Client: The target is a YgiT-type zinc finger domain-containing protein from unclassified Candidatus Altiarchaeales: MKEKEKCQFCGGILDHKKTNVDLRVNNEFIIFEDVPAKVCGQCGEKYFSAEVYTIIEERVKKKEDVKKVINVPVMCFPVSV

The starting antibody Fv, numbered sequentially along each chain, is: VH: EVQLVESGGGLVQPGGSLRLSCAASGFSLLLYEMHWVRQAPGKGLEWVAYINPSKGSISYADSVKGRFTISADTSKNTAYLQMNSLRAEDTAVYYCARLLWLDGKLEVYWGQGTLVTVSS VL: DIQMTQSPSSLSASVGDRVTITCRASQSIGYALAWYQQKPGKAPKLLIYSADTLESGVPSRFSGSRSGTDFTLTISSLQPEDFATYYCQQYDRYTGLWTFGQGTKVEIK

Computed backbone of the complex, before any changes:
Amino acid sequence: MKEKEKCQFCGGILDHKKTNVDLRVNNEFIIFEDVPAKVCGQCGEKYFSAEVYTIIEERVKKKEDVKKVINVPVMCFPVSV
Amino acid sequence: EVQLVESGGGLVQPGGSLRLSCAASGFSLLLYEMHWVRQAPGKGLEWVAYINPSKGSISYADSVKGRFTISADTSKNTAYLQMNSLRAEDTAVYYCARLLWLDGKLEVYWGQGTLVTVSS
Amino acid sequence: DIQMTQSPSSLSASVGDRVTITCRASQSIGYALAWYQQKPGKAPKLLIYSADTLESGVPSRFSGSRSGTDFTLTISSLQPEDFATYYCQQYDRYTGLWTFGQGTKVEIK
């Protein structure tokens, strides 16, 4: 049996998946879709390679390859009742 | 080559303020955790503060809440610790530490430390 | 808050001795525990993470183990360069909170 990598927090097994990454950067909200990751099946923690980090950082810095822009409502919470 | 360099330490009177800087080179702070850890002379390690800029997460030790503020400028690849209302017990060497969880492996880098002395 | 109780606070040992240092967490932390070595005037050095995973470049005489909330660092055969202070550290993935044990000074006998 091939031993799988374990999660650094809970000891769960890491699975190779693609996942969305939501970032808050300099008052912007940026979504990356289909990012390769190792994801803990037990606690959901996500781990990325150095290459993935580099791609994300370059794309955020240069604002290249924007797939689409969506409007995100910012809602007020009512003053107490 | 990955390096962290702290600066901004020095001698300050009680009630005073200092801002520490942790400049990173060889990597970007965008997706990294940054921590400040201090060590009083002859004492153990004490965690102070944490920031993860991409998640917007910040936490402080109870001993510094309300007095210290951690921040990061990812465009300058630098984290900061603003220390206000300083007390004698804040005297310590202050380290910054950068963490990255790479494919389930922890990579940890520490700076050399910067000394803060709070004394009349 | 999570408390880490590290023992002993100091010990004296000879080169070649087996050294055991323990930490107990006040509540379950899973595998989220690291061991650090620190020499005077230097920043801490990571030895072990995830309770039992040896950091790259760290000699195999260092090992970590976990039993529930009890964690152990073992040096199987103490070397002259191992005289230092050792800290355990828990790390909280949700808040980023770290807690260090009080430290164990390992001194030459």

Consultant: Every structure and binding outcome here is computed, not measured.

Client: H:Pro53 in CDR-H2 only grazes the target's Arg24. Would you expect H:Pro53Leu to help engagement?

Consultant: No, predicted engagement seems unaffected. Leucine also just brushes Arg24, so the starting design stays.

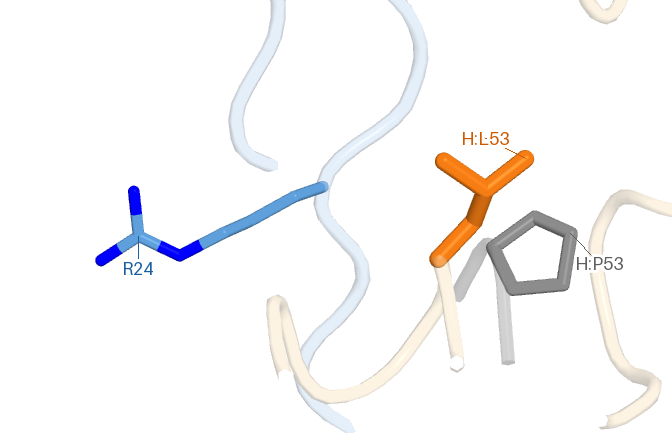
H:Pro53Leu beside Arg24, with the old side chain gray, the new one orange and target residues blue. Only one of the repeated predictions is pictured each time, with dashes for its possible hydrogen bonds; the description keeps to bonds found in a majority of the models.

Client: L:Ser50 in CDR-L2 packs and hydrogen-bonds with the target's Gln8. How does L:Ser50Thr stack up?

Consultant: Behind, in predicted binding. No reliable pose emerges; threonine's extra methyl may crowd a close polar fit.

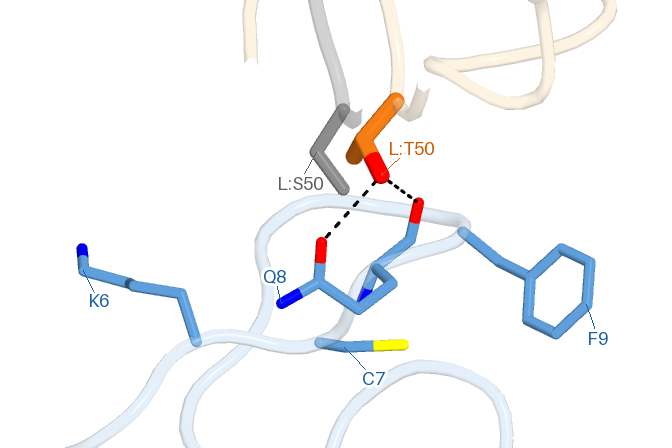
L:Ser50Thr near target Gln8 and Phe9.

Client: H:Ser54 in CDR-H2 pairs backbones with the target's Arg24. Does H:Ser54Glu improve or spoil binding?

Consultant: It is predicted to spoil it. The pose is uncertain, but a long acidic side chain may fit poorly against this strand.

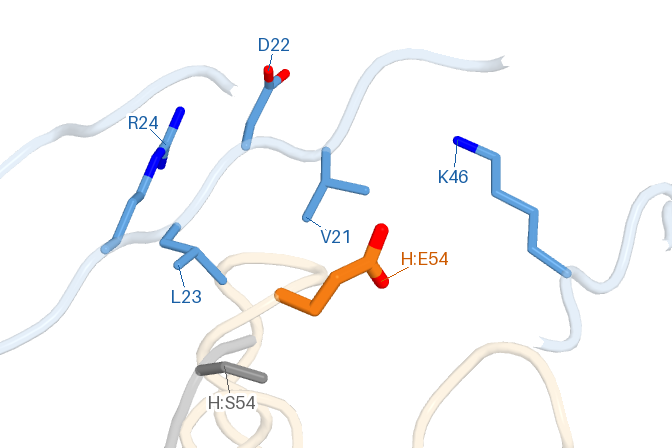
H:Ser54Glu near target Asp22, Leu23 and Arg24.

Client: H:Leu100 in CDR-H3 rests on the target's helical Tyr53. Should H:Leu100Val help?

Consultant: Predicted engagement barely changes. The shorter valine loses Tyr53, and H:Asp103 loses its backbone bond to target Phe48, yet neither loss registers. Leucine stays.

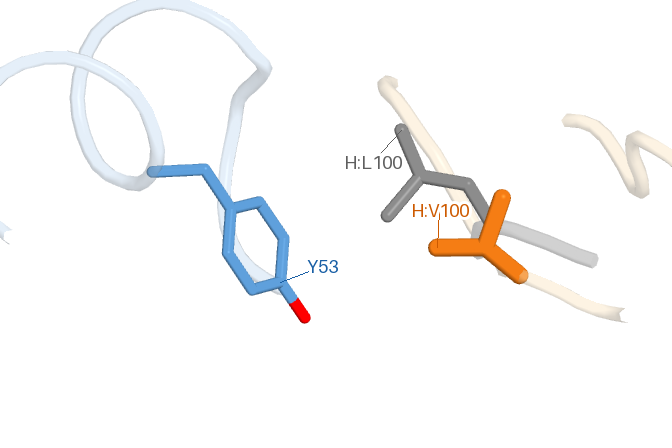
H:Leu100Val beside target Tyr53.

Client: H:Leu31 in CDR-H1 touches target Leu23, Tyr53 and Ile56, while L:Ala32 in CDR-L1 touches Phe9. How does H:Leu31Ile with L:Ala32Pro compare?

Consultant: Roughly level in the predictions, and neither is kept. Without a dependable pose, I cannot say whether those contacts survive.

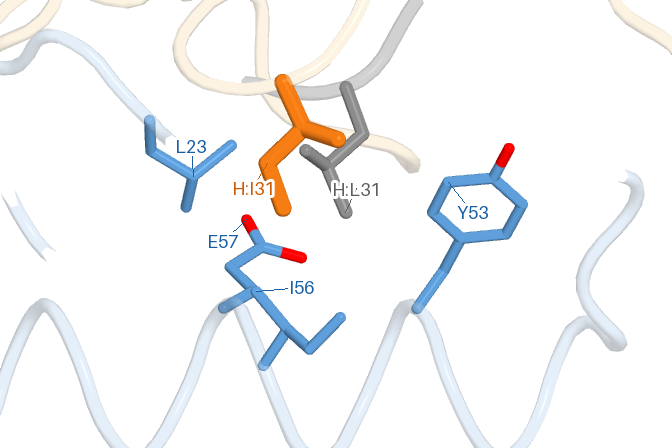
H:Leu31Ile among target Leu23, Tyr53, Ile56 and Glu57.

Client: Neither H:Glu33 in CDR-H1 nor L:Leu97 in CDR-L3 steadily contacts the target. Does H:Glu33Gln with L:Leu97Gln improve or spoil binding?

Consultant: Neither, by prediction. Both glutamines stay off the target, and contacts elsewhere reshuffle without net benefit. We keep the starting design.

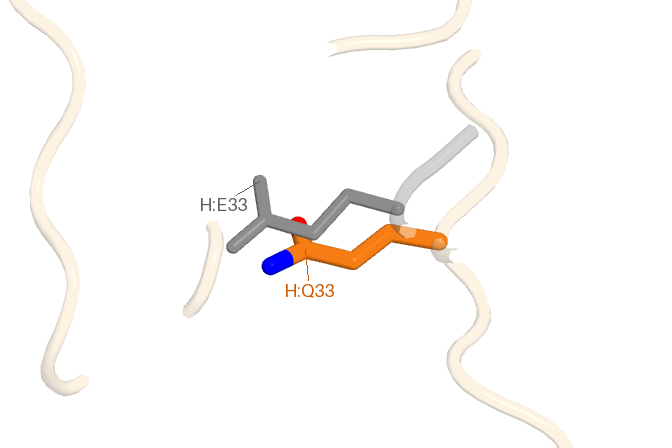
H:Glu33Gln, with no target residue close enough to draw.

Client: H:Leu102 in CDR-H3 touches target Ala50. L:Arg93 in CDR-L3 lies against Phe9 and Cys43, hydrogen-bonds to the Cys43 backbone and salt-bridges Glu45. Would H:Leu102Asn with L:Arg93Lys help?

Consultant: No, the pair should hinder engagement, and its modelled pose is unreliable. Asparagine is less hydrophobic and lysine lacks arginine's flat, hydrogen-bonding tip, so either could be responsible.

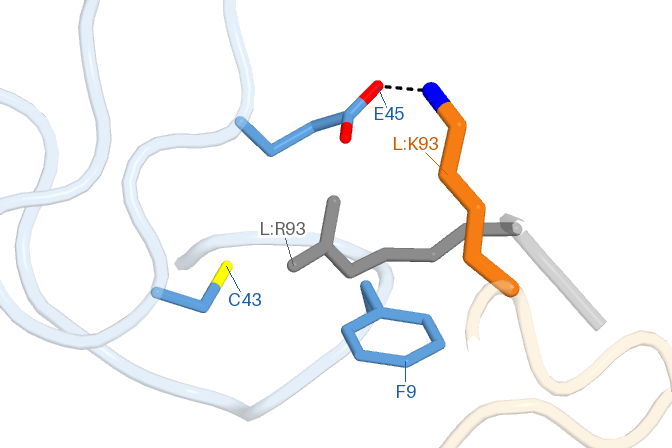
L:Arg93Lys near target Phe9, Cys43 and Glu45.

Client: L:Gly30 in CDR-L1 skims the target's Phe9. Where does L:Gly30Ile stand?

Consultant: About level in predicted binding, with no trustworthy pose to show added packing. Glycine stays.

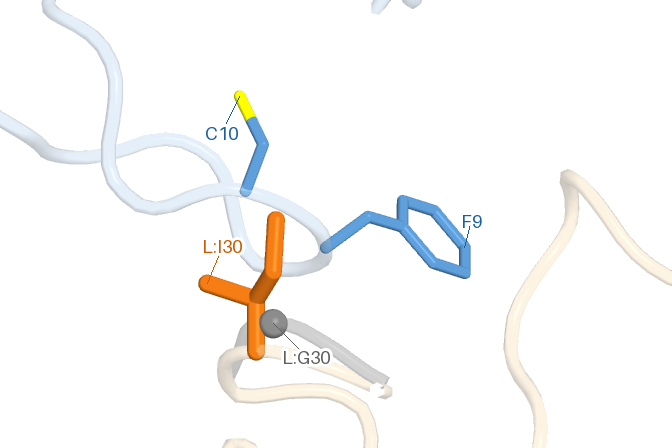
L:Gly30Ile near target Phe9 and Cys10.

Client: L:Thr53 in CDR-L2 has no stable target contact. Is L:Thr53Phe a gain or a loss?

Consultant: It is predicted to be neither. The ring merely grazes target Gln8 while some packing elsewhere lapses, so it is dropped.

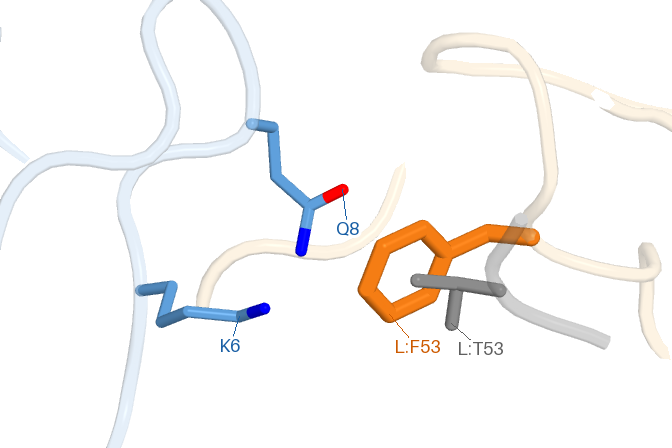
L:Thr53Phe near target Lys6 and Gln8.

Client: In CDR-H3, H:Trp101 packs against target Gln8, Phe9 and Tyr47; H:Asp103 pairs backbones with Phe48 and touches Ser49. Would H:Trp101Tyr with H:Asp103Ser help?

Consultant: Yes, it should, and this mutant becomes the best design so far. Tyrosine retains Phe9 and Tyr47, while serine keeps the backbone pairing and hydrogen-bonds to Glu5 and Lys38. A neutral hydroxyl may suit those opposite charges, though neither substitution is isolated.

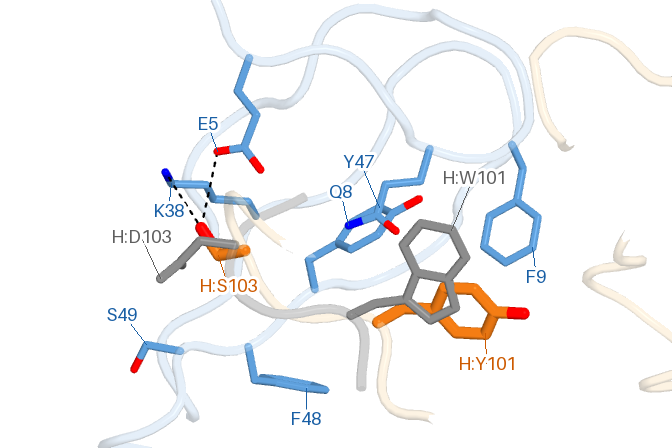
H:Trp101Tyr and H:Asp103Ser among target Glu5, Phe9, Lys38, Tyr47 and Phe48.

Client: H:Ser54 now touches target Leu23 as well as bonding to Arg24, and the H:Gly104 backbone in CDR-H3 bonds to Glu5. How does H:Ser54Gly with H:Gly104Ala compare?

Consultant: Far behind the best design so far in predicted binding, with no credible pose. Glycine might loosen the strand pairing, or alanine might disturb this arrangement of CDR-H3.

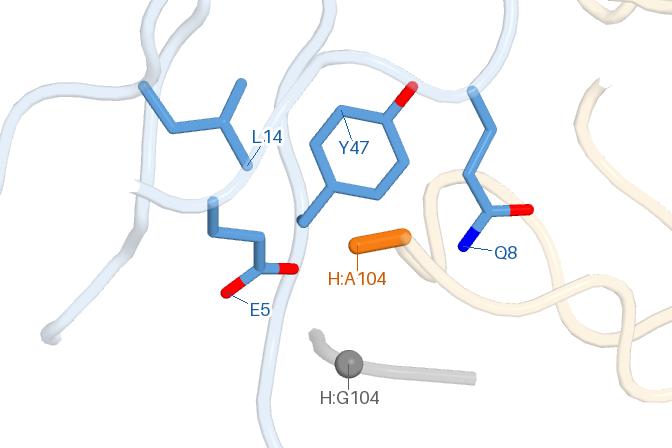
H:Gly104Ala laid onto the earlier design's pose, near target Glu5, Gln8, Leu14 and Tyr47.

Client: H:Asn52 in CDR-H2 makes no lasting target contact. Does H:Asn52Leu improve or spoil binding?

Consultant: It is predicted to improve it, and we carry it forward. Leucine makes no steady contact either, but nearby H:Lys55 gains a hydrogen bond to the target's Asp22 backbone. The benefit may come indirectly, through loop shape.

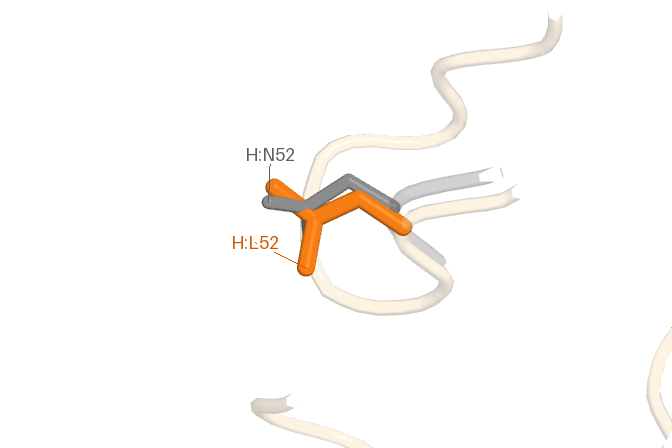
H:Asn52Leu, with no target residue close enough to draw.

Client: H:Leu31 packs against target Leu23, Tyr53, Ile56 and Glu57; L:Tyr94 in CDR-L3 has no steady contact. Should H:Leu31Lys with L:Tyr94Ser help?

Consultant: No, I expect weaker engagement. Lysine salt-bridges Glu57 and keeps Tyr53 but loses Leu23 and Ile56, while serine stays off the target. Charge may be a poor trade for hydrophobic packing, although either substitution could contribute.

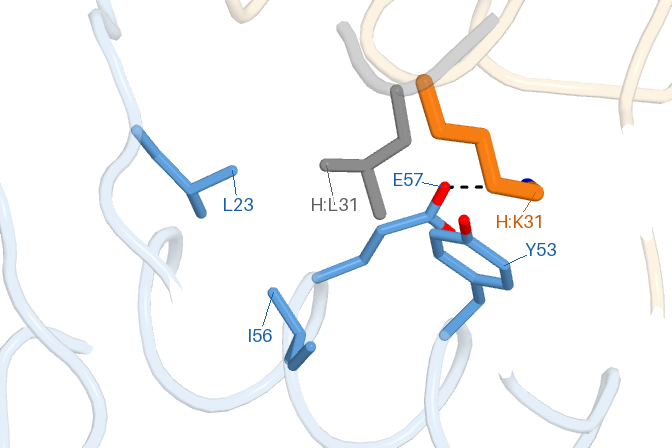
H:Leu31Lys among target Leu23, Tyr53, Ile56 and Glu57.

Client: H:Gly104 still bonds through its backbone to target Glu5. How does H:Gly104Leu stack up?

Consultant: Far behind, by prediction. Leucine reaches Glu5, Leu14 and Tyr47, but H:Tyr101 loses Phe9 and Tyr47. In this version of the loop, the new bulk seems to displace an aromatic anchor.

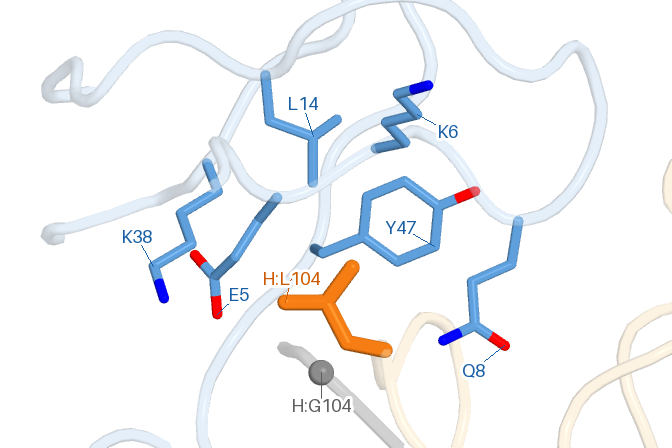
H:Gly104Leu near target Glu5, Leu14 and Tyr47.

Client: H:Leu29 in CDR-H1 has no steady target contact, and H:Lys55 bonds to the Asp22 backbone. What does H:Leu29Phe with H:Lys55Ile do to binding?

Consultant: It spoils it in the predictions. Phenylalanine makes no contact that lasts, and isoleucine only skims target Asp22 and Arg24. The lost hydrogen bond is a plausible cause, but is not isolated.

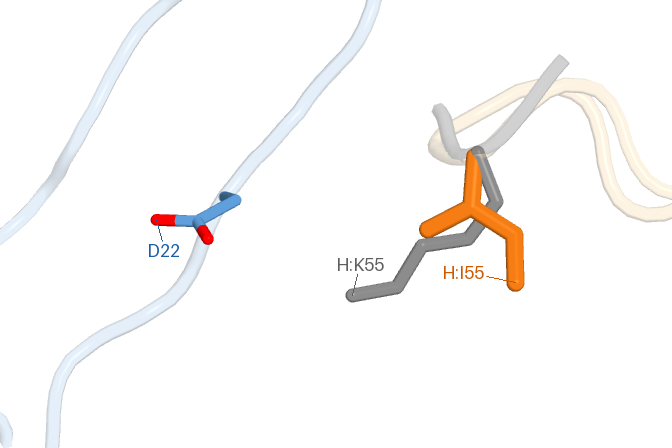
H:Lys55Ile beside target Asp22.

Client: H:Ser103 hydrogen-bonds to target Glu5, Lys38 and the Phe48 backbone, and H:Gly104 to Glu5. Would you expect H:Ser103Asp with H:Gly104Leu to help?

Consultant: Yes, it should, making this the best design so far. Aspartate holds Phe48, touches Ser49 and bonds to the Ala50 backbone. Leucine again packs against Glu5, Leu14 and Tyr47, but now H:Tyr101 keeps Tyr47. Since that leucine fares so badly beside serine, aspartate probably sets the loop in a shape that accommodates it.

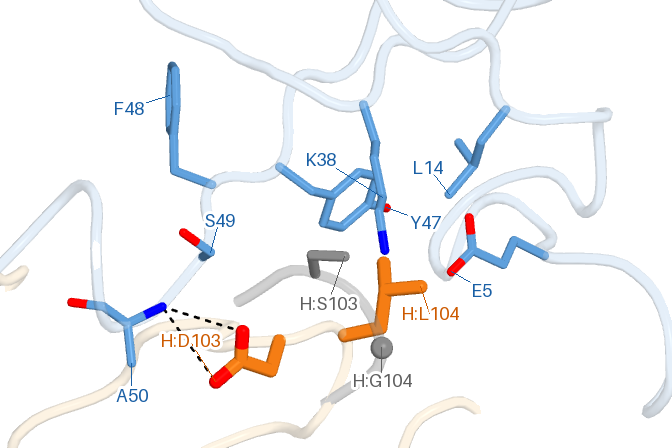
H:Ser103Asp and H:Gly104Leu among target Glu5, Leu14, Tyr47, Phe48, Ser49 and Ala50.

Client: H:Tyr101 now touches target Gln8 and Tyr47. How does H:Tyr101Trp compare?

Consultant: It is ahead in predicted binding, and is kept. Tryptophan retains both, regains Phe9 and hydrogen-bonds through its backbone to Tyr53. H:Asp103 also salt-bridges Lys38, though close to the like-charged Glu5. The larger ring seems to span this aromatic patch better alongside H:Leu104.

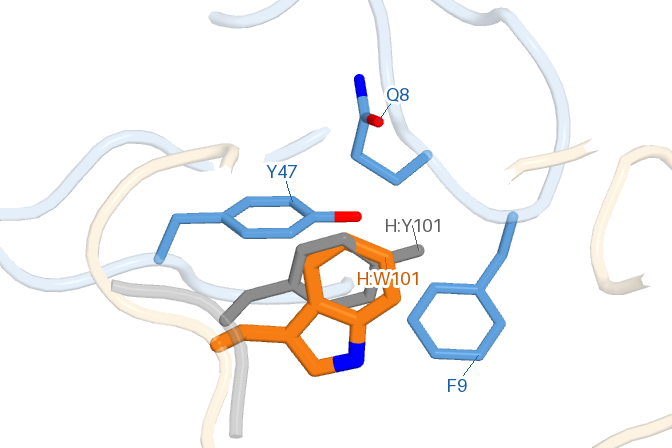
H:Tyr101Trp among target Gln8, Phe9 and Tyr47.

Client: H:Pro53 still barely reaches target Arg24. In this design, does H:Pro53Leu improve or spoil binding?

Consultant: Neither, by prediction. Leucine's contact is just as marginal, so proline stays.

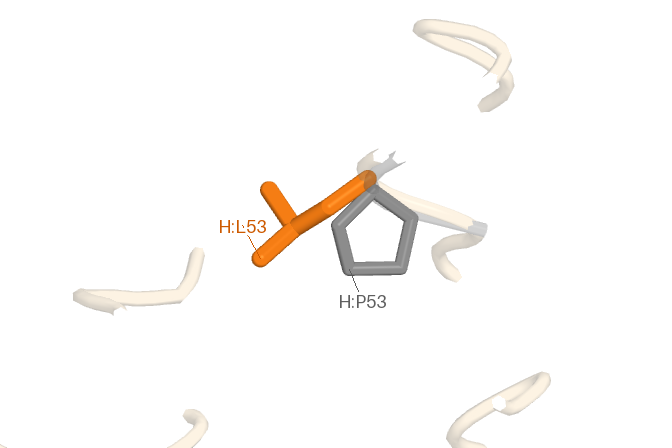
H:Pro53Leu, with no target residue close enough to draw.

Client: Which design is best overall?

Consultant: The one obtained with H:Tyr101Trp. Since H:Trp101 and H:Asp103 are restored, it differs from the start only by H:Asn52Leu and H:Gly104Leu. Its predicted binding is far better, with moderate confidence in the interface.

Its sequence is: VH: EVQLVESGGGLVQPGGSLRLSCAASGFSLLLYEMHWVRQAPGKGLEWVAYILPSKGSISYADSVKGRFTISADTSKNTAYLQMNSLRAEDTAVYYCARLLWLDLKLEVYWGQGTLVTVSS VL: DIQMTQSPSSLSASVGDRVTITCRASQSIGYALAWYQQKPGKAPKLLIYSADTLESGVPSRFSGSRSGTDFTLTISSLQPEDFATYYCQQYDRYTGLWTFGQGTKVEIK

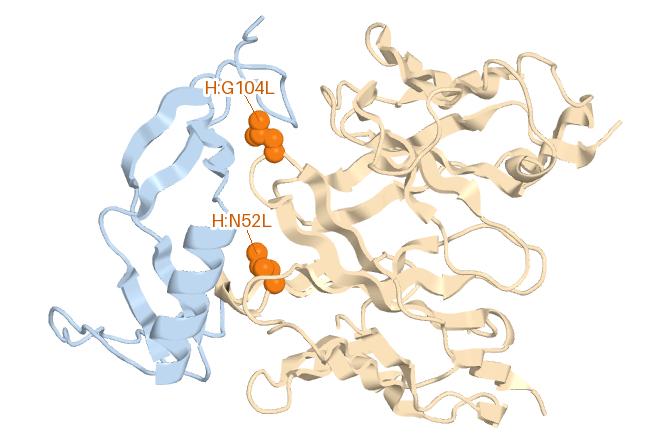
The final complex, with the target pale blue, the binder pale orange and side chains that differ from the start as orange spheres.

Client: What does this target want from a binder?

Consultant: The predictions favor a CDR-H3 with a large aromatic, H:Trp101, across target Gln8, Phe9 and Tyr47. Beside it, H:Leu104 covers Leu14 and Tyr47, provided it has H:Asp103, which pairs backbones with Phe48 and salt-bridges Lys38.

They also favor hydrophobic side chains toward the target's helical face, with H:Leu31 on Tyr53, Ile56 and neighboring Leu23, and H:Leu102 on Ala50. Along the Asp22 to Arg24 strand, keep H:Ser54 and H:Lys55 for hydrogen bonds to the target's backbone, apparently supported by H:Leu52. On the light chain, keep small, polar L:Ser50 at Gln8, L:Tyr31 against Phe9 and L:Arg93 at Glu45.

Avoid threonine at L:50, glutamate at H:54 and leucine at H:104 next to H:Ser103. Lysine at H:31 or L:93, asparagine at H:102 and isoleucine at H:55 are suspect, though seen only in pairs. Extra bulk at the fringe, at H:53, L:30 or L:53, brings no predicted gain.